The target is the Mut7-C RNAse domain-containing protein from Archaea, and the binder is a minibinder of 82 residues.

Target sequence: MADRPKFSVDEMLGSLARWLRIMGYDTIYHRDQSDTEIVNTAWEEGRFLLTRDKELAFRAGDGGLFIEDDDVMGQLKQVSKLLGLTLDESLTRCTMCNGELETLSPKEAEELVPEGALKNNDEFFRCMRCGKVYWKGTHWVDIRARLESVD

Starting binder sequence: QRRLSRRERDLEEKRASFKEIFRQVDRFAGRKVREGASDEELTRDVTRFARRLVPGVSREERTYLMLVVRFKISKLIIRLAQ

Predicted starting complex, target first:
Amino acid sequence: MADRPKFSVDEMLGSLARWLRIMGYDTIYHRDQSDTEIVNTAWEEGRFLLTRDKELAFRAGDGGLFIEDDDVMGQLKQVSKLLGLTLDESLTRCTMCNGELETLSPKEAEELVPEGALKNNDEFFRCMRCGKVYWKGTHWVDIRARLESVD
Amino acid sequence: QRRLSRRERDLEEKRASFKEIFRQVDRFAGRKVREGASDEELTRDVTRFARRLVPGVSREERTYLMLVVRFKISKLIIRLAQ
């Protein structure tokens, strides 16, 4: 029904950016940019701006949220309460570079994935931008459990 | 002194237009609150009102506008519950 939000985060929120990407959200992590550049980029790309800088949040206006908590799970809780975050189990976003992920064929997986992971997992993904490989290992249970506590 | 490029002027005009839409949404939501709207009525009615204000914008612009409207409704509901 509703399209998933896109986000911009400033450099104080690197952990939040990674968790939003884990959840499947298109999230830009801004570095070495002025407040004006950050606001303009967020506006031009239709991104909700998340920041711990009160002046930047003010400049973003209606499309910005000042993030109050120091702890990333508390940060996620604040965002989820206001915007209704959900976990996309299909692994669509690279946590490192925000690129889109594509499913690897079994042949490609044999070439790119460590043998241990191949033995224990059925699906593998590759970032179309940076090439990093992903799968839902045993840590995915822990990720899901942590995200359930955000609600 | 440096003049804004055409692109920069277009972006500023579009922002001003969106700010006016958000002001109208805020006024409408305030009226619904004063009328005693439930959380469900507020969500439904403010969302519907906002959708009528955005004809003629791109799909991407509509998505962003409606995200901001959802954010505004959520903040209002939380504030009213305190």
């Amino acid at each position: 029904m509703a399209d998933r939000p896109k986000f911009s985060v400033d450099e104080m929120l690197g952990s939040l950016a990674r968790w939003l990407r884990i959840m499947g959200y298109d999230t830009i992590y801004h570095r070495d940019q002025s407040d004006t550049e950050i606001v303009n980029t967020a506006w031009e790309e239709g991104r909700f701006l998340l920041t711990r800088d009160k002046e930047l949040a003010f400049r973003a206006g209606d499309g910005g949220l000042f993030i109050e908590d120091d702890d990333v799970m508390g940060q996620l809780k604040q965002v989820s309460k206001l915007l209704g975050l959900t976990l996309d189990e299909s692994l669509t976003r690279c946590t490192m570079c925000n690129g889109e992920l594509e499913t690897l064929s079994p042949k490609e997986a044999e070439e790119l994935v460590p043998e241990g992971a191949l033995k224990n997992n059925d699906e593998f993904f590759r970032c179309m931008r940076c090439g990093k490989v992903y799968w839902k290992g045993t840590h995915w249970v822990d990720i899901r459990a942590r995200l359930e506590s955000v609600d | 002194q440096r003049r804004l490029s055409r692109r920069e002027r277009d972006l500023e005009e579009k922002r001003a237009s969106f700010k006016e839409i958000f002001r109208q949404v805020d006024r409408f939501a305030g009226r619904k609150v004063r009328e005693g709207a439930s959380d469900e009525e507020l969500t439904r009615d403010v969302t519907r009102f906002a959708r009528r204000l955005v004809p003629g914008v791109s799909r991407e612009e509509r998505t962003y506008l409606m995200l901001v409207v959802r954010f505004k409704i959520s903040k209002l509901i939380i504030r009213l519950a305190q």

All structures and binding outcomes described here are calculated, not measured at the bench.

The first variant carries two changes, F22R and Y64H, made in the starting binder, which serves as the first reference. Binder Phe22, on helix 1, packs against target Asp62. Binder Tyr64, on helix 3, lies against target Trp43 and Gly46. When F22R and Y64H are put into the binder together, predicted affinity for the target falls sharply. The model gives no trustworthy placement for either new side chain, so the contacts cannot explain the loss. The swap of two aromatic residues for more polar ones may contribute, and the reference stays as it is.

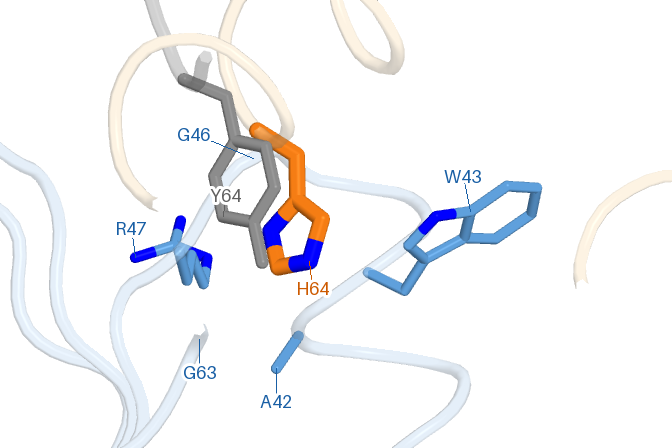
Close-up of Y64H, with the old side chain in gray, the new one in orange and target residues Trp43, Gly46 and Arg47 among those in blue. These views use one predicted model apiece and draw its polar contacts as dashes; the discussion ignores those that don't recur across predictions.

The next variant combines F22Q and V68A. In the reference, binder Phe22 and binder Val68, on helices 1 and 3, both pack against target Asp62. F22Q with V68A, against the target: strongly unfavorable, by prediction. Again the new side chains cannot be placed reliably. Both changes remove hydrophobic bulk near the same target residue, which is a plausible cause, though the two are not separated. Neither is kept.

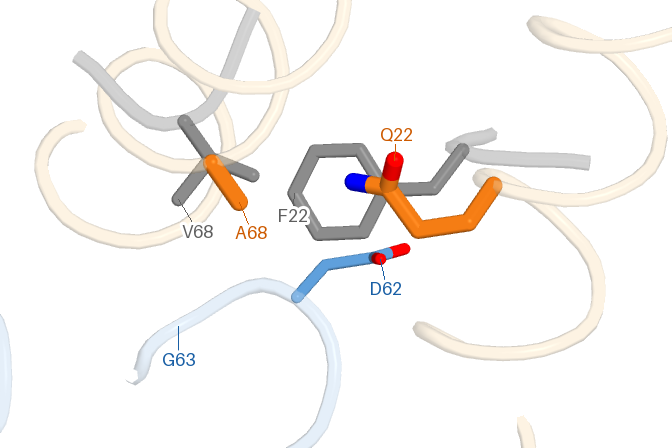
Close-up of V68A and F22Q near target residues Asp62 and Gly63.

F18M and Y64I come next. Binder Phe18, on helix 1, packs on target Trp43, and binder Tyr64 rests against target Trp43 and Gly46. For the double mutation F18M and Y64I, the predicted binding call is weakened relative to the reference. Met18 still packs on target Trp43, while Ile64 reaches Trp43, Gly46, Arg47 and Phe48. More contacts therefore do not bring stronger predicted binding. Both changes remove an aromatic ring near Trp43, which may be what costs the binder. The reference is unchanged.

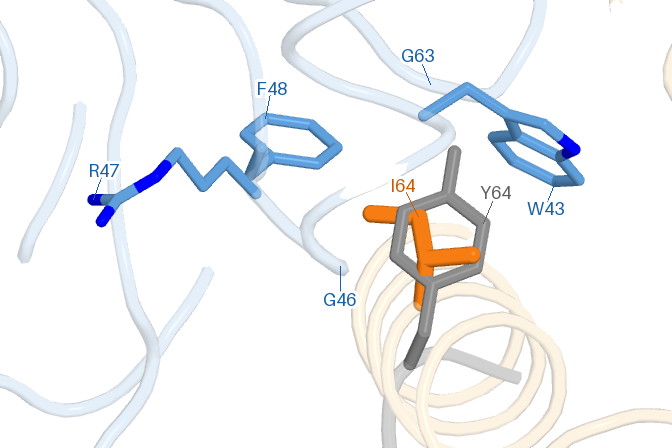
Close-up of Y64I, with target residues Trp43, Gly46, Arg47 and Phe48 among those drawn.

Another variant pairs R48A with L67P. Binder Arg48, on helix 2, has no steady contact with the target, whereas binder Leu67, on helix 3, packs on target Pro5 and Phe48. What R48A and L67P do to predicted binding is weaken it severely. No dependable position emerges for either new residue. Proline fits poorly inside a helix, so L67P is the likelier source of trouble, but the pair is not split. Both changes are dropped.

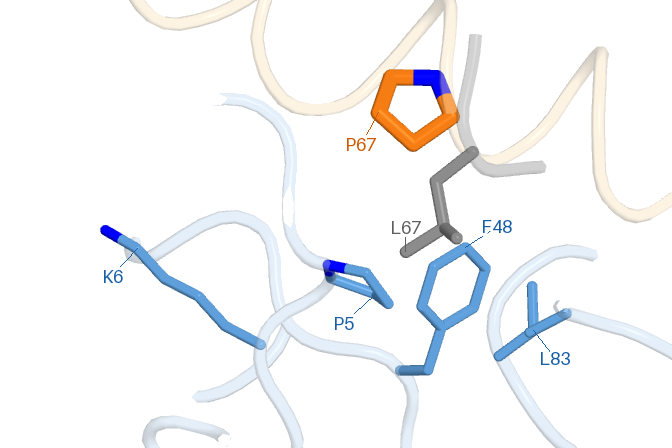
Close-up of L67P beside target residues Pro5, Lys6, Phe48 and Leu83.

Y64F and F71S are then introduced, both on helix 3. Binder Tyr64 packs on target Trp43 and Gly46, and binder Phe71 packs on target Phe48, Leu65, Leu82 and Leu83. Carrying Y64F and F71S, the binder forms a predicted interaction with the target that is far stronger than that of the reference. Phe64 now packs on Gly46 and Arg47, and Ser71 touches only Phe48. Elsewhere, binder Arg59 gains a hydrogen bond to the backbone of target Met1, while binder Arg70 loses one to the backbone of Leu83. Phe64 stays aromatic without the hydroxyl, but the contacts do not explain so large a gain, and neither change can be credited alone. Both are carried forward in the new reference.

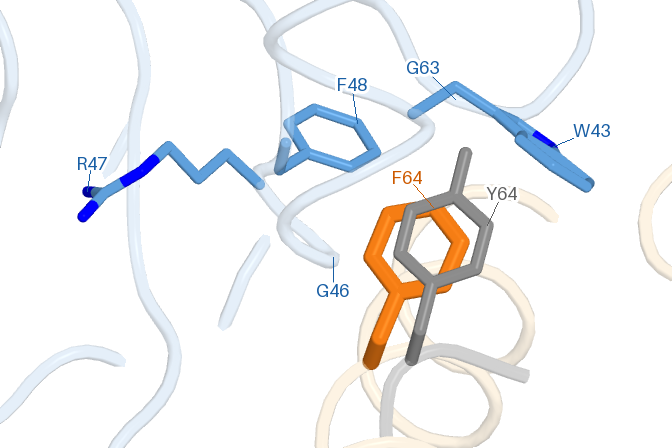
Close-up of Y64F, with target residues Trp43, Gly46, Arg47 and Phe48 among those drawn.

On this new reference, L11I and F64R are tried. Binder Leu11, on helix 1, packs on target Trp43 and Glu44, and binder Phe64 packs on target Gly46 and Arg47. The variant with L11I and F64R is set against the reference, and its predicted binding to the target is found to be far inferior. Ile11 adds contact with Asn40, and Arg64 forms a hydrogen bond to the backbone of Trp43 while packing on Trp43 and Gly46. The whole pose shifts, and the salt bridge between binder Glu60 and target Lys6 disappears. A large charged side chain may suit this spot poorly, even with a new hydrogen bond. The reference stands.

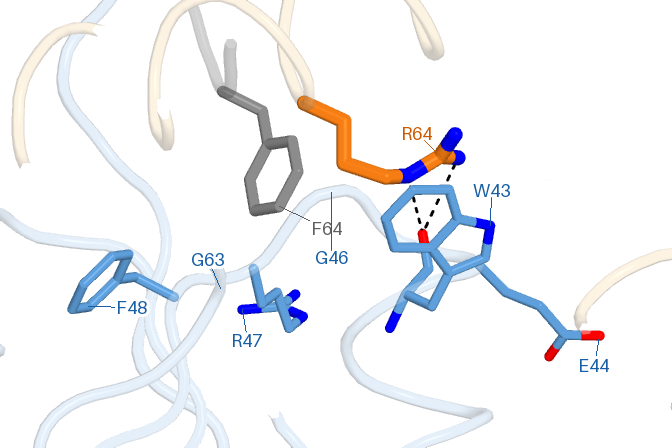
Close-up of F64R, with target residues Trp43, Glu44, Gly46 and Arg47 among those drawn.

L11I returns, this time with F64S. The old contacts are the same: Leu11 on target Trp43 and Glu44, Phe64 on target Gly46 and Arg47. When L11I and F64S are put into the binder, predicted affinity for the target holds at about the same level. Ile11 packs on Asn40 and Glu44. Ser64 packs on Trp43 and makes hydrogen bonds to the backbones of Trp43 and Gly46. The pose shifts here too, and the Glu60 salt bridge to Lys6 is again lost. Serine is small and polar, so its new hydrogen bonds may offset the lost aromatic packing. The reference is kept.

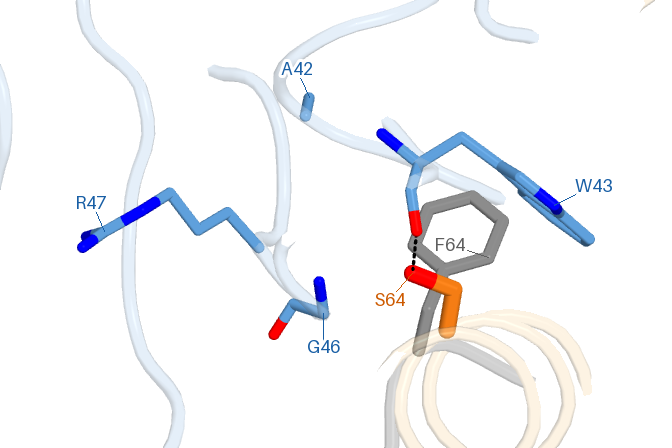
Close-up of F64S, with the old binder laid onto the new pose, near target residues Ala42, Trp43, Gly46 and Arg47.

The following variant has K14G and F18I, both on helix 1. Binder Lys14 makes only marginal contact with target Trp43 and Glu44, while binder Phe18 packs on target Trp43. K14G with F18I, against the target: strongly unfavorable, as predicted. Gly14 has no steady contact, and Ile18 still packs on Trp43. The Glu60 salt bridge to target Lys6 is lost as well. Replacing an aromatic ring with a smaller aliphatic chain beside a tryptophan may weaken the packing, but the contribution of K14G is not isolated. The reference does not move.

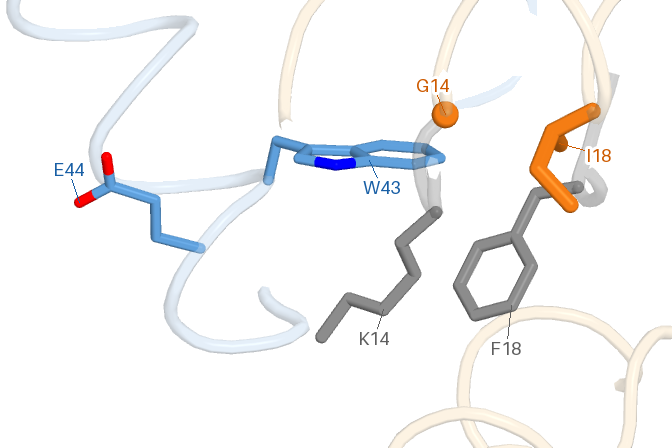
Close-up of F18I and K14G near target residues Trp43 and Glu44.

F18W and E60D form the next pair. Binder Phe18 packs on target Trp43, and binder Glu60, on helix 3, packs on target Lys6 and forms a salt bridge with it. For the double mutation F18W and E60D, the predicted binding call is essentially unchanged relative to the reference. Trp18 keeps its packing on Trp43, and Asp60 keeps the salt bridge. Each change preserves the basic chemistry, aromatic in one case and acidic in the other, which fits the level result. Neither is carried forward.

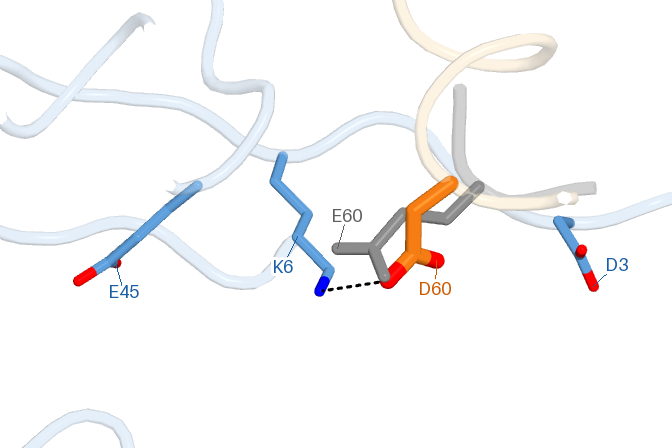
Close-up of E60D near target residues Asp3, Lys6 and Glu45.

R70Q and S71H are neighbors on helix 3. Binder Arg70 packs on target Leu83, and binder Ser71 packs on target Phe48. What R70Q and S71H do to predicted binding is leave it about as it is. Gln70 still packs on Leu83, while His71 spreads over Phe48, Leu65, Leu82 and Leu83. The hydrogen bond from binder Arg59 to the backbone of Met1 is lost. The wider contact of the larger histidine may be balanced by losses elsewhere. The reference remains.

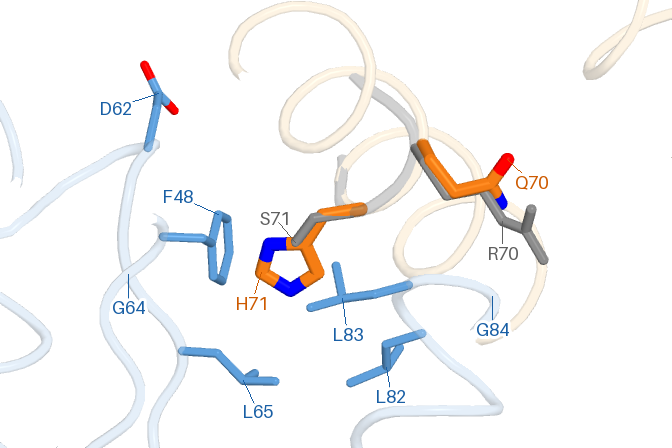
Close-up of S71H and R70Q, with target residues Phe48, Leu65, Leu82 and Leu83 among those drawn.

R15K is next, together with F64R. Binder Arg15, on helix 1, forms a hydrogen bond with target Asn40 and packs on target Trp43, and binder Phe64 packs on target Gly46 and Arg47. Carrying R15K and F64R, the binder forms a predicted interaction with the target that is far weaker than that of the reference. Lys15 retains both of the old contacts. Arg64 makes hydrogen bonds to the backbones of Trp43 and Glu44 and packs on Trp43, Glu44 and Gly46. Since position 15 looks little altered, the charged side chain at 64 is the likelier burden, though this is not proven. Both changes are set aside.

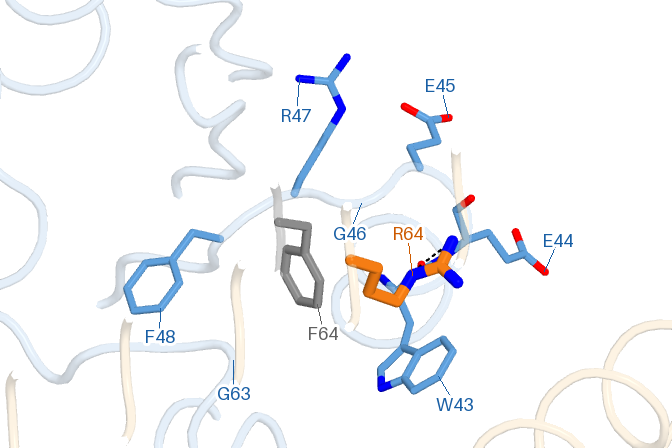
Close-up of F64R, with target residues Trp43, Glu44, Gly46 and Arg47 among those drawn.

L11Q and K72H follow. Binder Leu11 packs on target Trp43 and Glu44. Binder Lys72, on helix 3, packs on target Asp62 and forms a salt bridge with it. The variant with L11Q and K72H is set against the reference, and its predicted binding is found to be far inferior. Gln11 gains a hydrogen bond to Glu44 but loses Trp43. His72 keeps a hydrogen bond to Asp62 without the salt bridge. Lost hydrophobic packing and a lost charge pair could both matter, and the reference is retained.

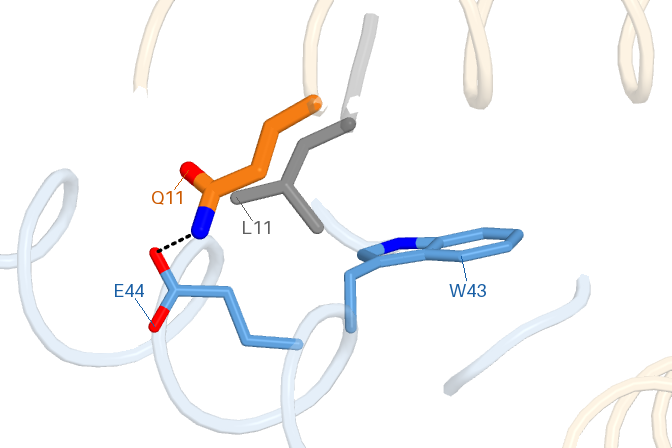
Close-up of L11Q near target residues Trp43 and Glu44.

R15E is combined with K75L. Binder Arg15 forms a hydrogen bond with target Asn40 and packs on target Trp43. Binder Lys75, on helix 3, forms a hydrogen bond to the backbone of target Gly64. When R15E and K75L are put into the binder, predicted affinity for the target falls sharply. Glu15 still packs on Trp43 but no longer bonds to Asn40, and Leu75 has no steady contact. Each change gives up a polar interaction, a reasonable but unseparated explanation. The reference is unaltered.

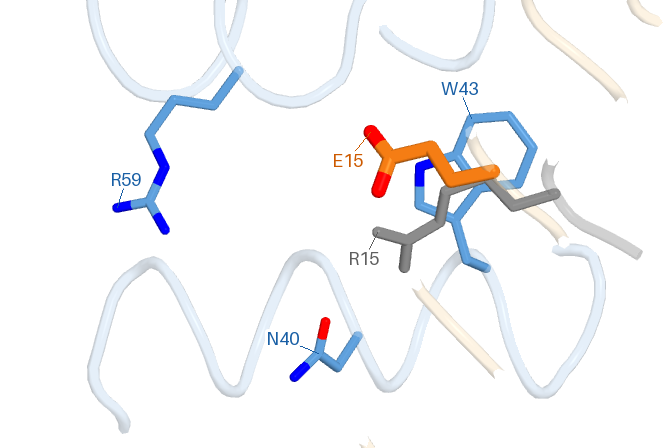
Close-up of R15E near target residues Asn40, Trp43 and Arg59.

R15F and F64Y come together in the next variant. Binder Arg15 has the same contacts with target Asn40 and Trp43, and binder Phe64 packs on target Gly46 and Arg47. R15F with F64Y, against the target: unfavorable, by prediction. Phe15 packs on Trp43 without the hydrogen bond to Asn40, and Tyr64 touches the same two residues as Phe64 did. The lost hydrogen bond at 15 is one likely cost, while any effect of the tyrosine hydroxyl stays unresolved. Neither change is adopted.

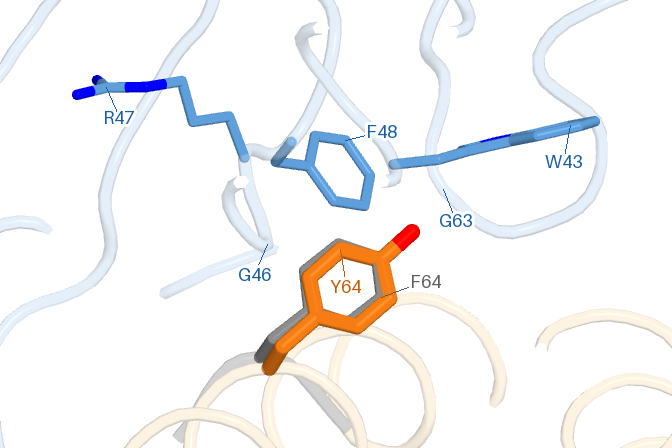
Close-up of F64Y, with target residues Trp43, Gly46, Arg47 and Phe48 among those drawn.

R59H and K75L are both on helix 3. Binder Arg59 forms a hydrogen bond to the backbone of target Met1 and a salt bridge with target Asp3, and binder Lys75 forms a hydrogen bond to the backbone of target Gly64. For the double mutation R59H and K75L, the predicted binding call is weakened relative to the reference. His59 only packs on Asp3, and Leu75 packs on Leu82. Histidine carries a full positive charge less readily than arginine, so a weaker pairing with Asp3 is a likely factor. The reference holds.

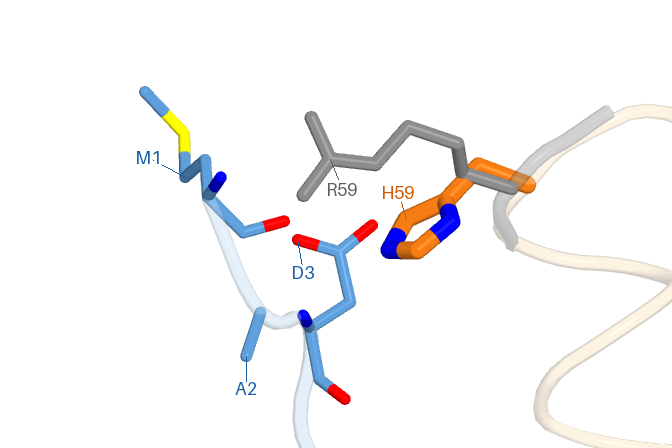
Close-up of R59H near target residues Met1, Ala2 and Asp3.

L11I appears once more, now with L67T. Binder Leu11 packs on target Trp43 and Glu44, and binder Leu67 packs on target Pro5, Phe7, Phe48 and Leu83. What L11I and L67T do to predicted binding is strengthen it. Ile11 packs on Asn40 and Glu44, and Thr67 keeps Pro5, Phe48 and Leu83 but gives up Phe7. Elsewhere, binder Arg7 gains a salt bridge with target Glu37, and binder Arg15 gains a hydrogen bond to the backbone of target Arg59. The added charge pairing may help, but the gain belongs to the pair. Both changes join Phe64 and Ser71 in the new reference.

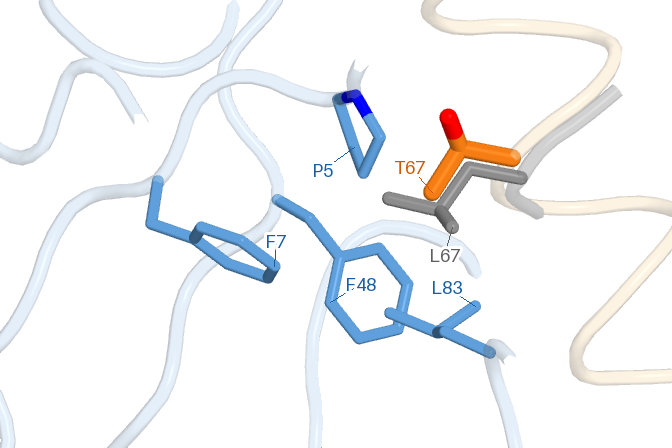
Close-up of L67T near target residues Pro5, Phe7, Phe48 and Leu83.

R70T and I78D are tested on that reference. Binder Arg70 packs on target Leu83 and forms a hydrogen bond to its backbone, and binder Ile78, on helix 3, packs on target Lys81. Carrying R70T and I78D, the binder forms a predicted interaction with the target that about matches that of the reference. Thr70 still packs on Leu83 but loses the hydrogen bond, and Asp78 has only slight contact with Lys81. These contacts may contribute little to the predicted binding. Neither change is taken up.

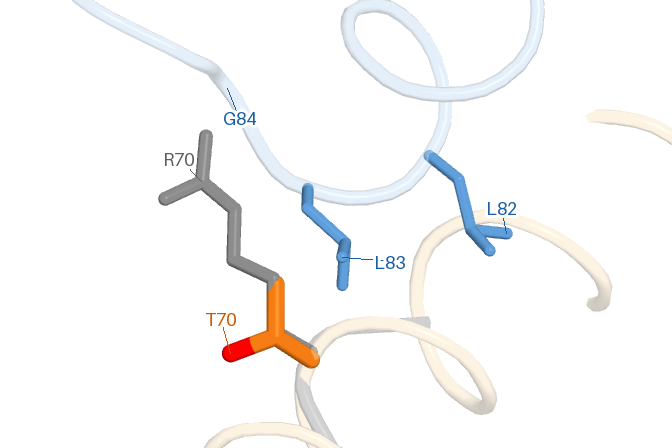
Close-up of R70T near target residues Leu82, Leu83 and Gly84.

The overall best is therefore the starting binder with Y64F, F71S, L11I and L67T, predicted to bind far better than the start.

Best binder sequence: QRRLSRRERDIEEKRASFKEIFRQVDRFAGRKVREGASDEELTRDVTRFARRLVPGVSREERTFLMTVVRSKISKLIIRLAQ

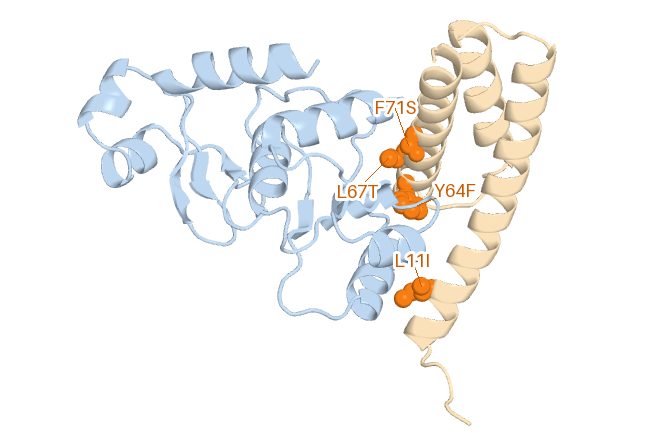
The whole final complex, with the target in pale blue, the binder in pale orange and the side chains that differ from the start as orange spheres.

The predictions favor a binder that meets this target with helices 1 and 3. Around target Trp43, they favor an aromatic residue at binder position 18: tryptophan is tolerated, while methionine and isoleucine both accompany losses. Position 11 favors a compact aliphatic side chain, and glutamine there comes with a large loss. Position 15 favors arginine, since lysine, glutamate and phenylalanine all appear in weaker variants, though never alone.

Position 64 does well with phenylalanine and accepts serine alongside L11I. Arginine is best avoided there, as both variants that carry it fall far behind. Near target Asp62, the predictions favor keeping Phe22, Val68 and the positive charge of Lys72. At the target's first residues, Arg59 suits the acidic Asp3, and an acidic residue at 60 can pair with Lys6. Position 67 accepts threonine, but proline is a poor prospect within the helix.

Some positions look forgiving. Position 71 takes serine or histidine, and 70 takes glutamine or threonine, with little predicted change between them. Leucine at 75 appears only in weaker variants, so lysine is the safer choice. Because every variant pairs two changes, these preferences remain provisional, and a longer list of contacts is no guarantee of stronger predicted binding.